# Single-residue swaps in a minibinder against fluorescence recovery protein

The target is fluorescence recovery protein from Betaproteobacteria.

Target sequence: MQTNELTRNLNWSSAEKKIARAAFDAALERERAAARREVERILLSSPDSAEIWHVRDYLNEKAREIDTKYDYRYSVLIDVFALLVAQGWLTLDELMGLHSEKLGLIQAASAYWGKRDA

Starting binder sequence: SLSEEGLSESELEEVEERKEPLRAYFKELLKIWRRQLNSIKDPKEKRKAIKQAEDDNKDIVDRIRRQSGNLFDEPLAEFKELLKEVVKEALQ

In silico complex, binder last:
Amino acid sequence: MQTNELTRNLNWSSAEKKIARAAFDAALERERAAARREVERILLSSPDSAEIWHVRDYLNEKAREIDTKYDYRYSVLIDVFALLVAQGWLTLDELMGLHSEKLGLIQAASAYWGKRDA
Amino acid sequence: SLSEEGLSESELEEVEERKEPLRAYFKELLKIWRRQLNSIKDPKEKRKAIKQAEDDNKDIVDRIRRQSGNLFDEPLAEFKELLKEVVKEALQ
């Protein structure tokens, strides 16, 4: 029974909420892991102790990006997933189990994010 | 935030090319919203659903502006106006 989702534009079943949460968390972890690897690369590229300031600047920008991207409100979740798919942090396969209307919207919205790799 | 000022000609062309996919996404979303709103018989529940669609429209618009600045204001304005048409239809 999904009566409270009628006040949202798309209904999210319990099964869909589990899929959405898992996909969101997996994408975030991938992005954090990639950021960790980039810090390692920066530090390994030079023995200069001043590289800590390069790392700080990188992490500040990454944090700003993550804070604006990862928005777990159902009203915008289609757009969030579309961006993560377009950027390669998430695949449509990981969203299998969502209703076909949601998958179609995610695919349509991913085309807008300026990625010309369709 | 982003604006058309300071973009190269090729960057502006890329932005123009992205507008049509964005419009297509909005049209598909509005098709779903239209179906949902028109299926609600109870006037009180319909008004609640309309308010929610208006709030979700605002959330989507605000998020795109946060990500892309003013670059997509034309399709965003169209999205807002099309929702008004959907709401008018639902209330007839």

All structures and effects on binding described here are inferred by computation, and none is an experimental observation.

## 1. Asp56Gly

The Asp56Gly variant is classified as affinity-reducing in the prediction. In the binder's second helix, Asp56 rests against Ser75 of a target loop, which glycine only grazes. Binder Trp33 gains contact with target Leu10, while binder Gln52 leaves target Arg8. Lost packing and glycine's tendency to loosen helices may both contribute. The starting design remains the incumbent.

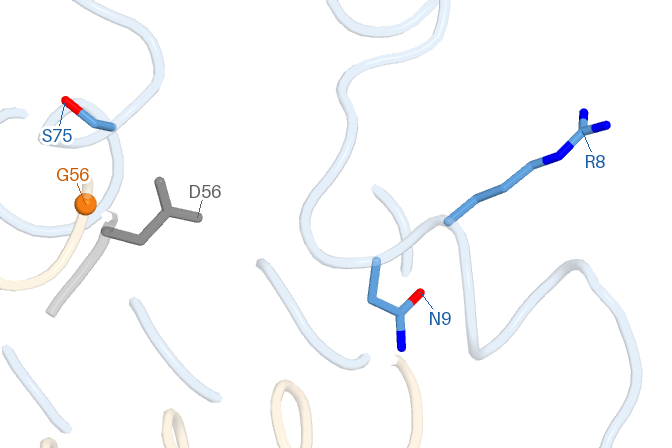
Asp56Gly beside target Arg8, Asn9 and Ser75, with the old side chain in gray, the new one in orange and target residues in blue. The close-ups each come from a single predicted structure, whose polar contacts are dashed; the description keeps to bonds found in a majority of the models.

## 2. Phe72Leu

Phe72Leu is expected to leave binding about as strong as before. Phe72, in the binder's third helix, lies against target Tyr112, whereas the smaller leucine makes no lasting contact with the target. This aromatic pairing therefore appears dispensable. The swap is not carried forward.

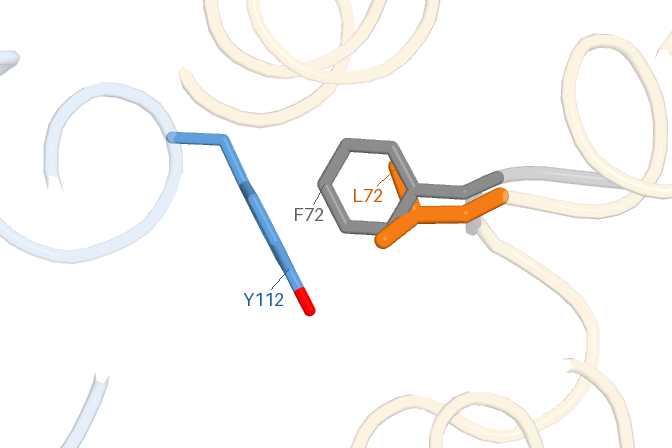
Phe72Leu shown with target Tyr112.

## 3. Leu29Phe

Predicted binding strength for the Leu29Phe variant seems level with the incumbent's. Leu29, in the binder's first helix, meets target Leu105. Phenylalanine keeps this hydrophobic contact and also reaches target Leu10, but binder Tyr25 loses touch with target Ile78. The gain and loss may cancel, and Leu29 stays.

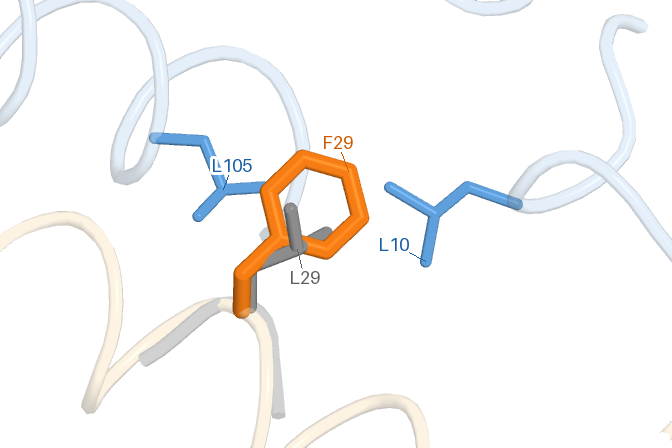
Leu29Phe shown with target Leu10 and Leu105.

## 4. Arg63Lys

For the modelled complex, Arg63Lys is an affinity-reducing change. From the binder's second helix, Arg63 hydrogen-bonds to the backbone of target Thr68 and Lys69, packs against Val76 and Val80, and forms a salt bridge with Asp79. Lysine sustains none of these contacts, and the binder shifts on the target. Binder Glu28 now meets target Gly104 and Leu105, while binder Tyr25, Gln52 and Asp56 lose target Ile78, Arg8 and Ser75, respectively.

Because lysine keeps the positive charge, the result suggests that arginine's reach and flat, hydrogen-bonding end matter more than charge alone. The incumbent is retained.

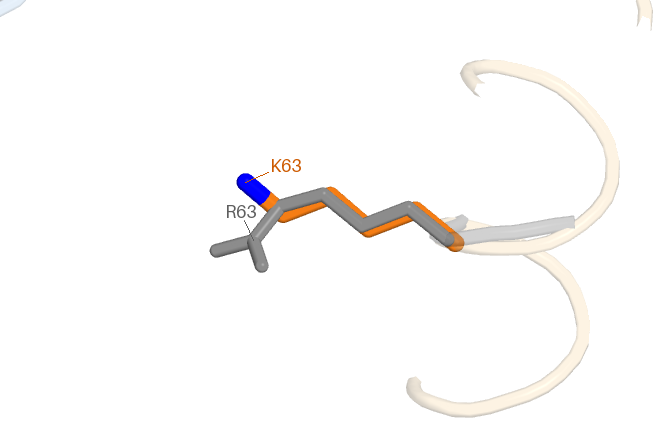
Arg63Lys with the old binder overlaid on the new pose, where no target residue is near enough to be drawn.

## 5. Ile64Ser

The computed classification of Ile64Ser is affinity-reducing. Ile64, in the binder's second helix, only brushes target Tyr112, and serine has no persistent target contact. So small a difference does not explain the outcome, although a small polar side chain might support the binder's own hydrophobic packing less well. Ile64 is kept.

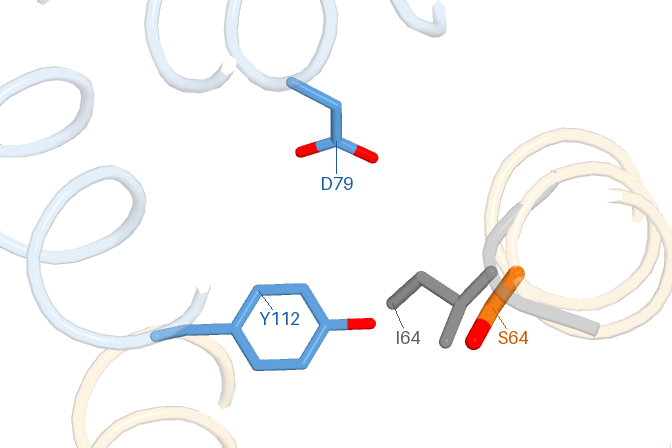
Ile64Ser shown with target Asp79 and Tyr112.

## 6. Arg35Leu

Arg35Leu leaves a binder of roughly equal predicted affinity. Arg35, in the binder's first helix, forms a salt bridge with target Glu101, and leucine offers no stable contact in its place. Binder Gln52 also separates from target Arg8. The salt bridge seems to add little, perhaps because water competes for both charges. The incumbent is unchanged.

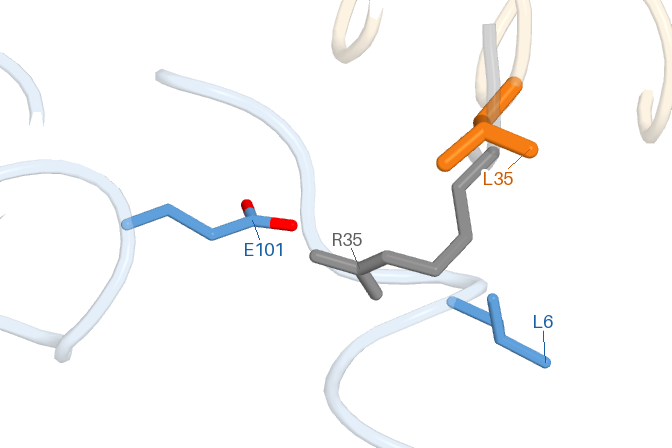
Arg35Leu shown with target Leu6 and Glu101.

## 7. Leu22Tyr

Modelled binding strength for the Leu22Tyr variant is far lower than for the incumbent. Leu22, in the binder's first helix, sits against target Tyr112. The new tyrosine gives up that contact and only skims target Trp113. Target Tyr112 also loses its packing with binder Phe72 and its backbone hydrogen bond from binder Arg18. The ring is probably too bulky here, disturbing the whole group of residues around it. The swap is discarded.

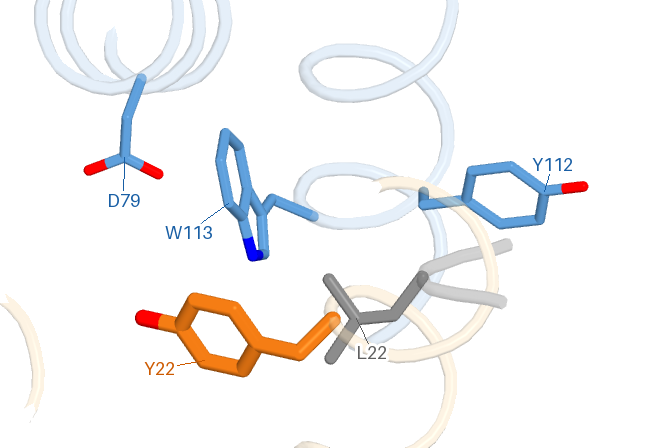
Leu22Tyr shown with target Asp79, Tyr112 and Trp113.

## 8. Asp59Ala

For the binder in complex with the target, Asp59Ala is predicted to reduce affinity. Asp59, in the binder's second helix, lies against a target loop, forming a salt bridge with Arg73 and a hydrogen bond with Ser75. Alanine can make neither and is only marginally in contact with those residues and target Val76. A carboxylate appears well matched to this loop's positive charge and hydroxyl group, and Asp59 stays.

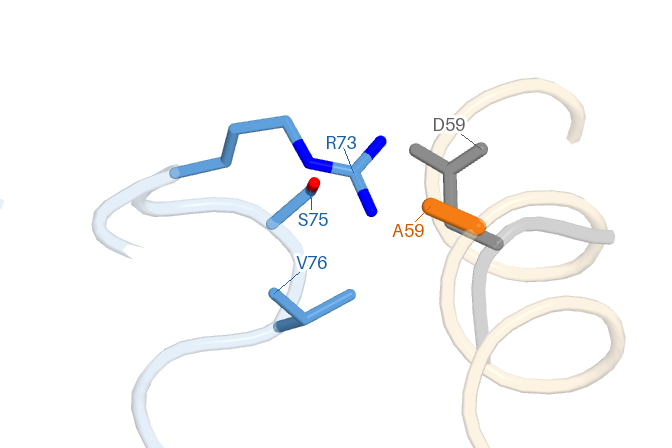
Asp59Ala shown with target Arg73, Ser75 and Val76.

## 9. Tyr25Ile

Tyr25Ile is classified by prediction as strongly affinity-reducing. Tyr25, in the binder's first helix, covers a hydrophobic patch formed by target Ile78, Leu105, Ala108 and Ala109. Isoleucine keeps the alanines but exchanges Ile78 and Leu105 for target Met1 and Tyr112 as the binder repositions. Binder Glu28 picks up target Gly104 and Leu105, and binder Leu29 reaches target Leu6. Meanwhile, binder Arg18 loses its hydrogen bond to the target Tyr112 backbone, and binder Gln52 and Asp56 leave target Arg8 and Ser75.

A short, branched side chain apparently cannot span the patch as a flat ring does. The incumbent stands.

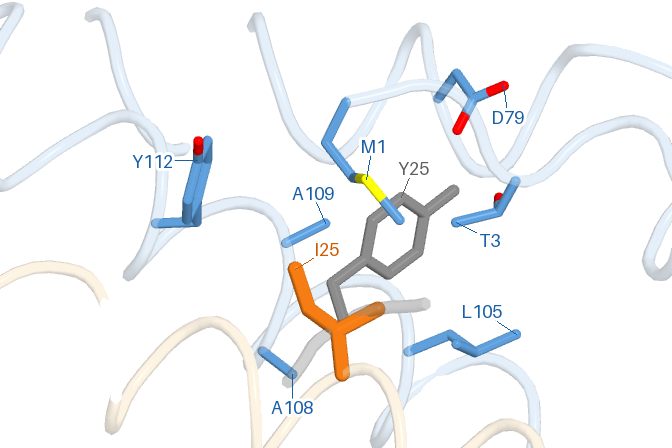
Tyr25Ile shown with target residues including Met1, Leu105, Ala108, Ala109 and Tyr112.

## 10. Leu22Val

Leu22Val leaves a weaker binder in the model. Valine touches target Tyr112 just as leucine does, so the contacts do not account for the decline. One possibility is that valine, which branches close to the backbone, is less comfortable in the binder's first helix. Leu22 is retained.

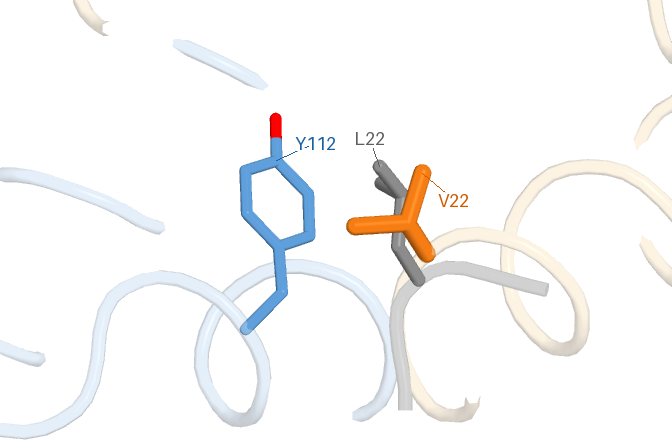
Leu22Val shown with target Tyr112.

## 11. Gln67Met

Computed binding strength for the Gln67Met variant is higher than for the incumbent. Gln67, in the binder's second helix, packs against target Trp113. Methionine preserves that contact and extends to target Thr68 and Leu83. Elsewhere, binder Trp33 gains target Leu10 and binder Gln52 loses target Arg8. A flexible nonpolar side chain probably suits the tryptophan and leucine surfaces better than a polar amide does. This variant becomes the incumbent, and Met67 is carried forward.

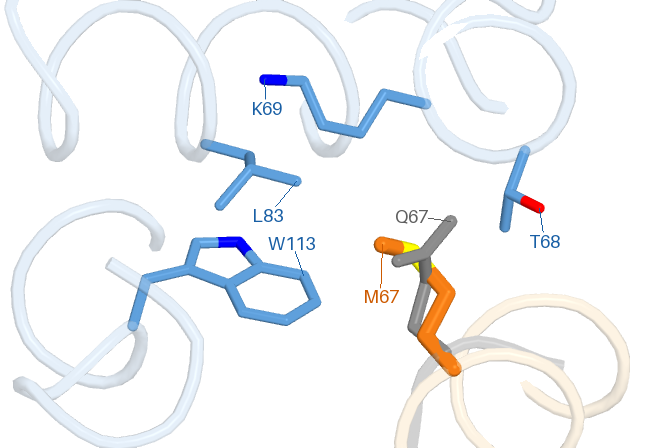
Gln67Met shown with target Thr68, Lys69, Leu83 and Trp113.

## 12. Glu14Gln

In the modelled complex, Glu14Gln is an affinity-neutral change. Glu14, in the binder's first helix, makes only glancing contact with target Lys115, and glutamine has no consistent partner on the target. The opposite charges seem too loosely associated for neutralizing the glutamate to matter. The Met67 design remains the incumbent.

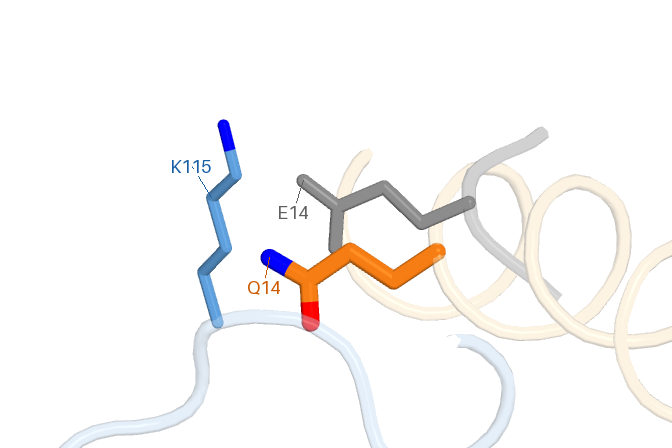
Glu14Gln shown with target Lys115.

## 13. Leu22Ala

The predicted classification of Leu22Ala is affinity-neutral. Alanine still packs against target Tyr112, although binder Trp33 loses its contact with target Leu10. Leucine's size thus seems unnecessary. Alanine and leucine both favor helices and lack tyrosine's bulk and valine's early branching, which could explain the pattern here, with the caveat that only alanine is tested alongside Met67. The swap is not adopted.

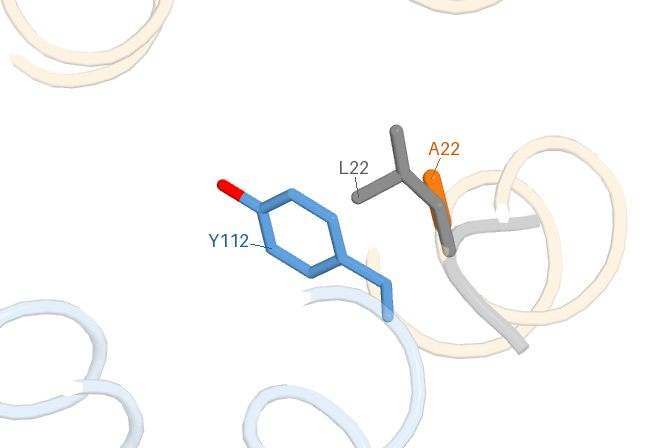
Leu22Ala shown with target Tyr112.

## 14. Gln36Thr

Gln36Thr is modelled as leaving an about equally good binder. In the incumbent's first helix, Gln36 contacts target Arg8. Threonine retains this contact and adds target Thr7. Either uncharged polar side chain seems acceptable beside this polar stretch of the target, and the added contact brings no evident benefit. Gln36 stays.

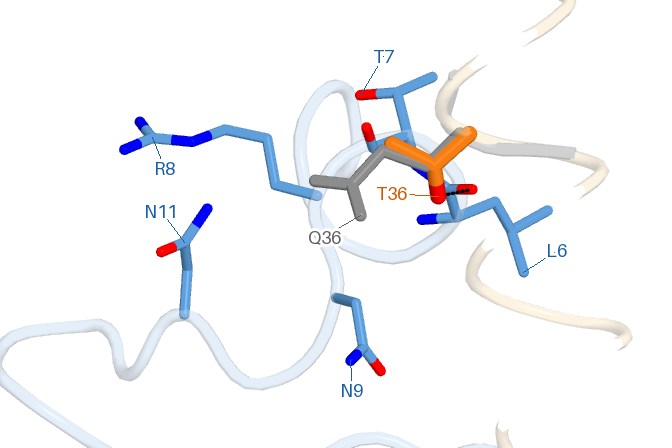
Gln36Thr shown with target residues including Thr7, Arg8 and Asn9.

## 15. Tyr25Phe

Expected binding strength for the Tyr25Phe variant is close to the incumbent's. Phenylalanine continues to cover target Ile78, Leu105 and Ala109, losing only Ala108. Taken with the large predicted loss for isoleucine, this suggests that the aromatic ring is the important feature and that the hydroxyl is optional in this design. The incumbent keeps Tyr25.

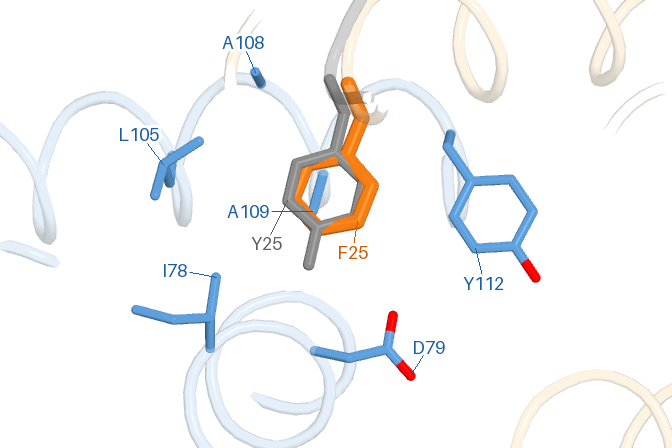
Tyr25Phe shown with target residues including Ile78, Leu105, Ala108 and Ala109.

## 16. Ile32Leu

For the binder bound to the target, Ile32Leu is computed to be affinity-neutral. Both side chains reach from the binder's first helix to target Glu101 and Leu105. They have the same size and similar hydrophobicity, and this site appears indifferent to where the chain branches. The swap is not kept.

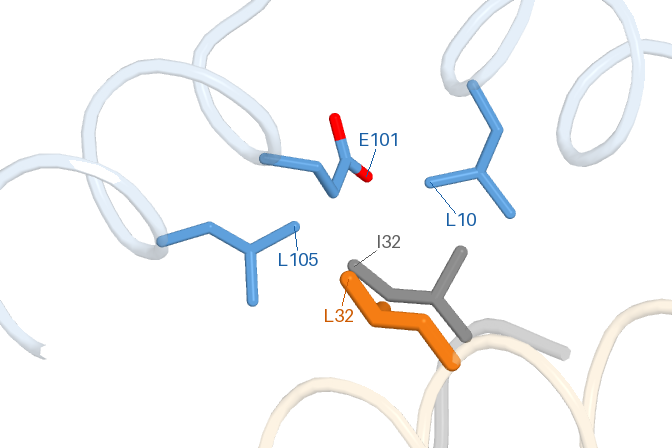
Ile32Leu shown with target Leu10, Glu101 and Leu105.

## 17. Arg63Tyr

Arg63Tyr is classified as affinity-enhancing in the prediction. In the Met67 incumbent, Arg63 hydrogen-bonds to the backbone of target Lys69, forms a salt bridge with Asp71, and contacts Val76 and Val80. Tyrosine gives up the salt bridge but keeps the hydrogen bond and packs against target Lys69, Asp71, Val76, Asp79 and Val80. Nearby, binder Arg66 gains packing and a backbone hydrogen bond with target Thr68, and binder Met67 reaches target Lys69.

Tyrosine shares with arginine a flat group that can donate a hydrogen bond far from the backbone. That geometry, which lysine lacks, may be what the site requires, with the ring adding nonpolar surface against the valines. This variant becomes the incumbent.

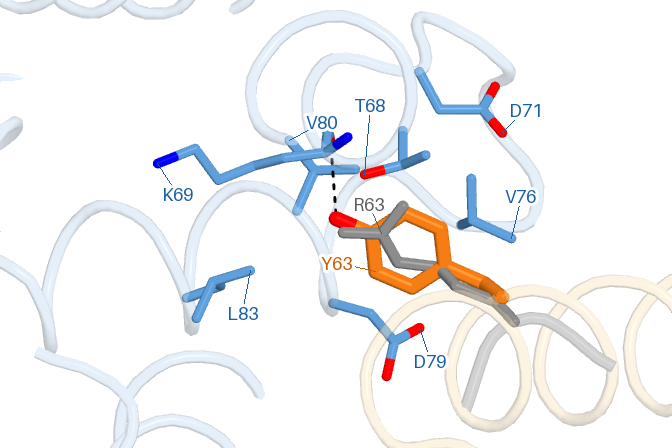
Arg63Tyr shown with target residues including Lys69, Asp71, Val76, Asp79 and Val80.

## Final design and preferences of the target

The best design combines Gln67Met and Arg63Tyr. It is predicted to bind far better than the starting design, and its interface is modelled with confidence.

Final binder sequence: SLSEEGLSESELEEVEERKEPLRAYFKELLKIWRRQLNSIKDPKEKRKAIKQAEDDNKDIVDYIRRMSGNLFDEPLAEFKELLKEVVKEALQ

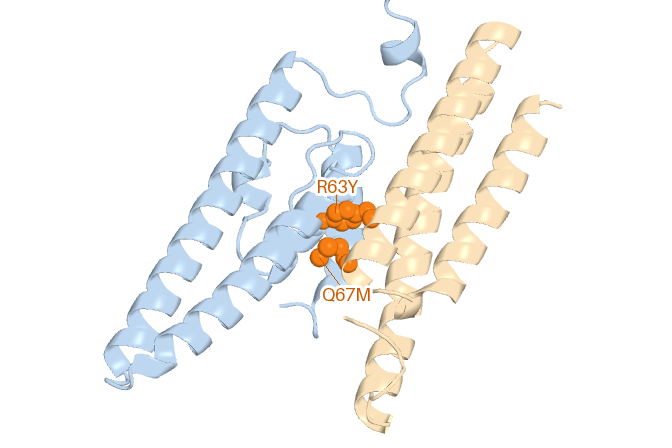
The whole final complex, with the target in pale blue, the binder in pale orange and the side chains that differ from the start as orange spheres.

On the binder's first helix, the predictions favor an aromatic ring at position 25 over the target patch around Ile78, Leu105 and Ala109. In the final model, this tyrosine also hydrogen-bonds to target Asp79. Binder position 22 accommodates leucine or alanine against target Tyr112, whose backbone accepts a hydrogen bond from binder Arg18. Binder positions 29 and 32 tolerate the hydrophobic alternatives tested beside target Leu105, while the swaps at 14, 35, 36 and 72 make little predicted difference.

On the binder's second helix, the predictions favor aspartate at 59 for target Arg73 and Ser75, tyrosine at 63 to cover target Val76 and Val80 while hydrogen-bonding to the Lys69 backbone, and methionine at 67 against target Thr68 and Trp113. They also favor keeping binder Asp56 and Ile64. The binder substitutions they argue against most are tyrosine at 22 and isoleucine at 25, followed by valine at 22, glycine at 56, alanine at 59, lysine at 63 and serine at 64.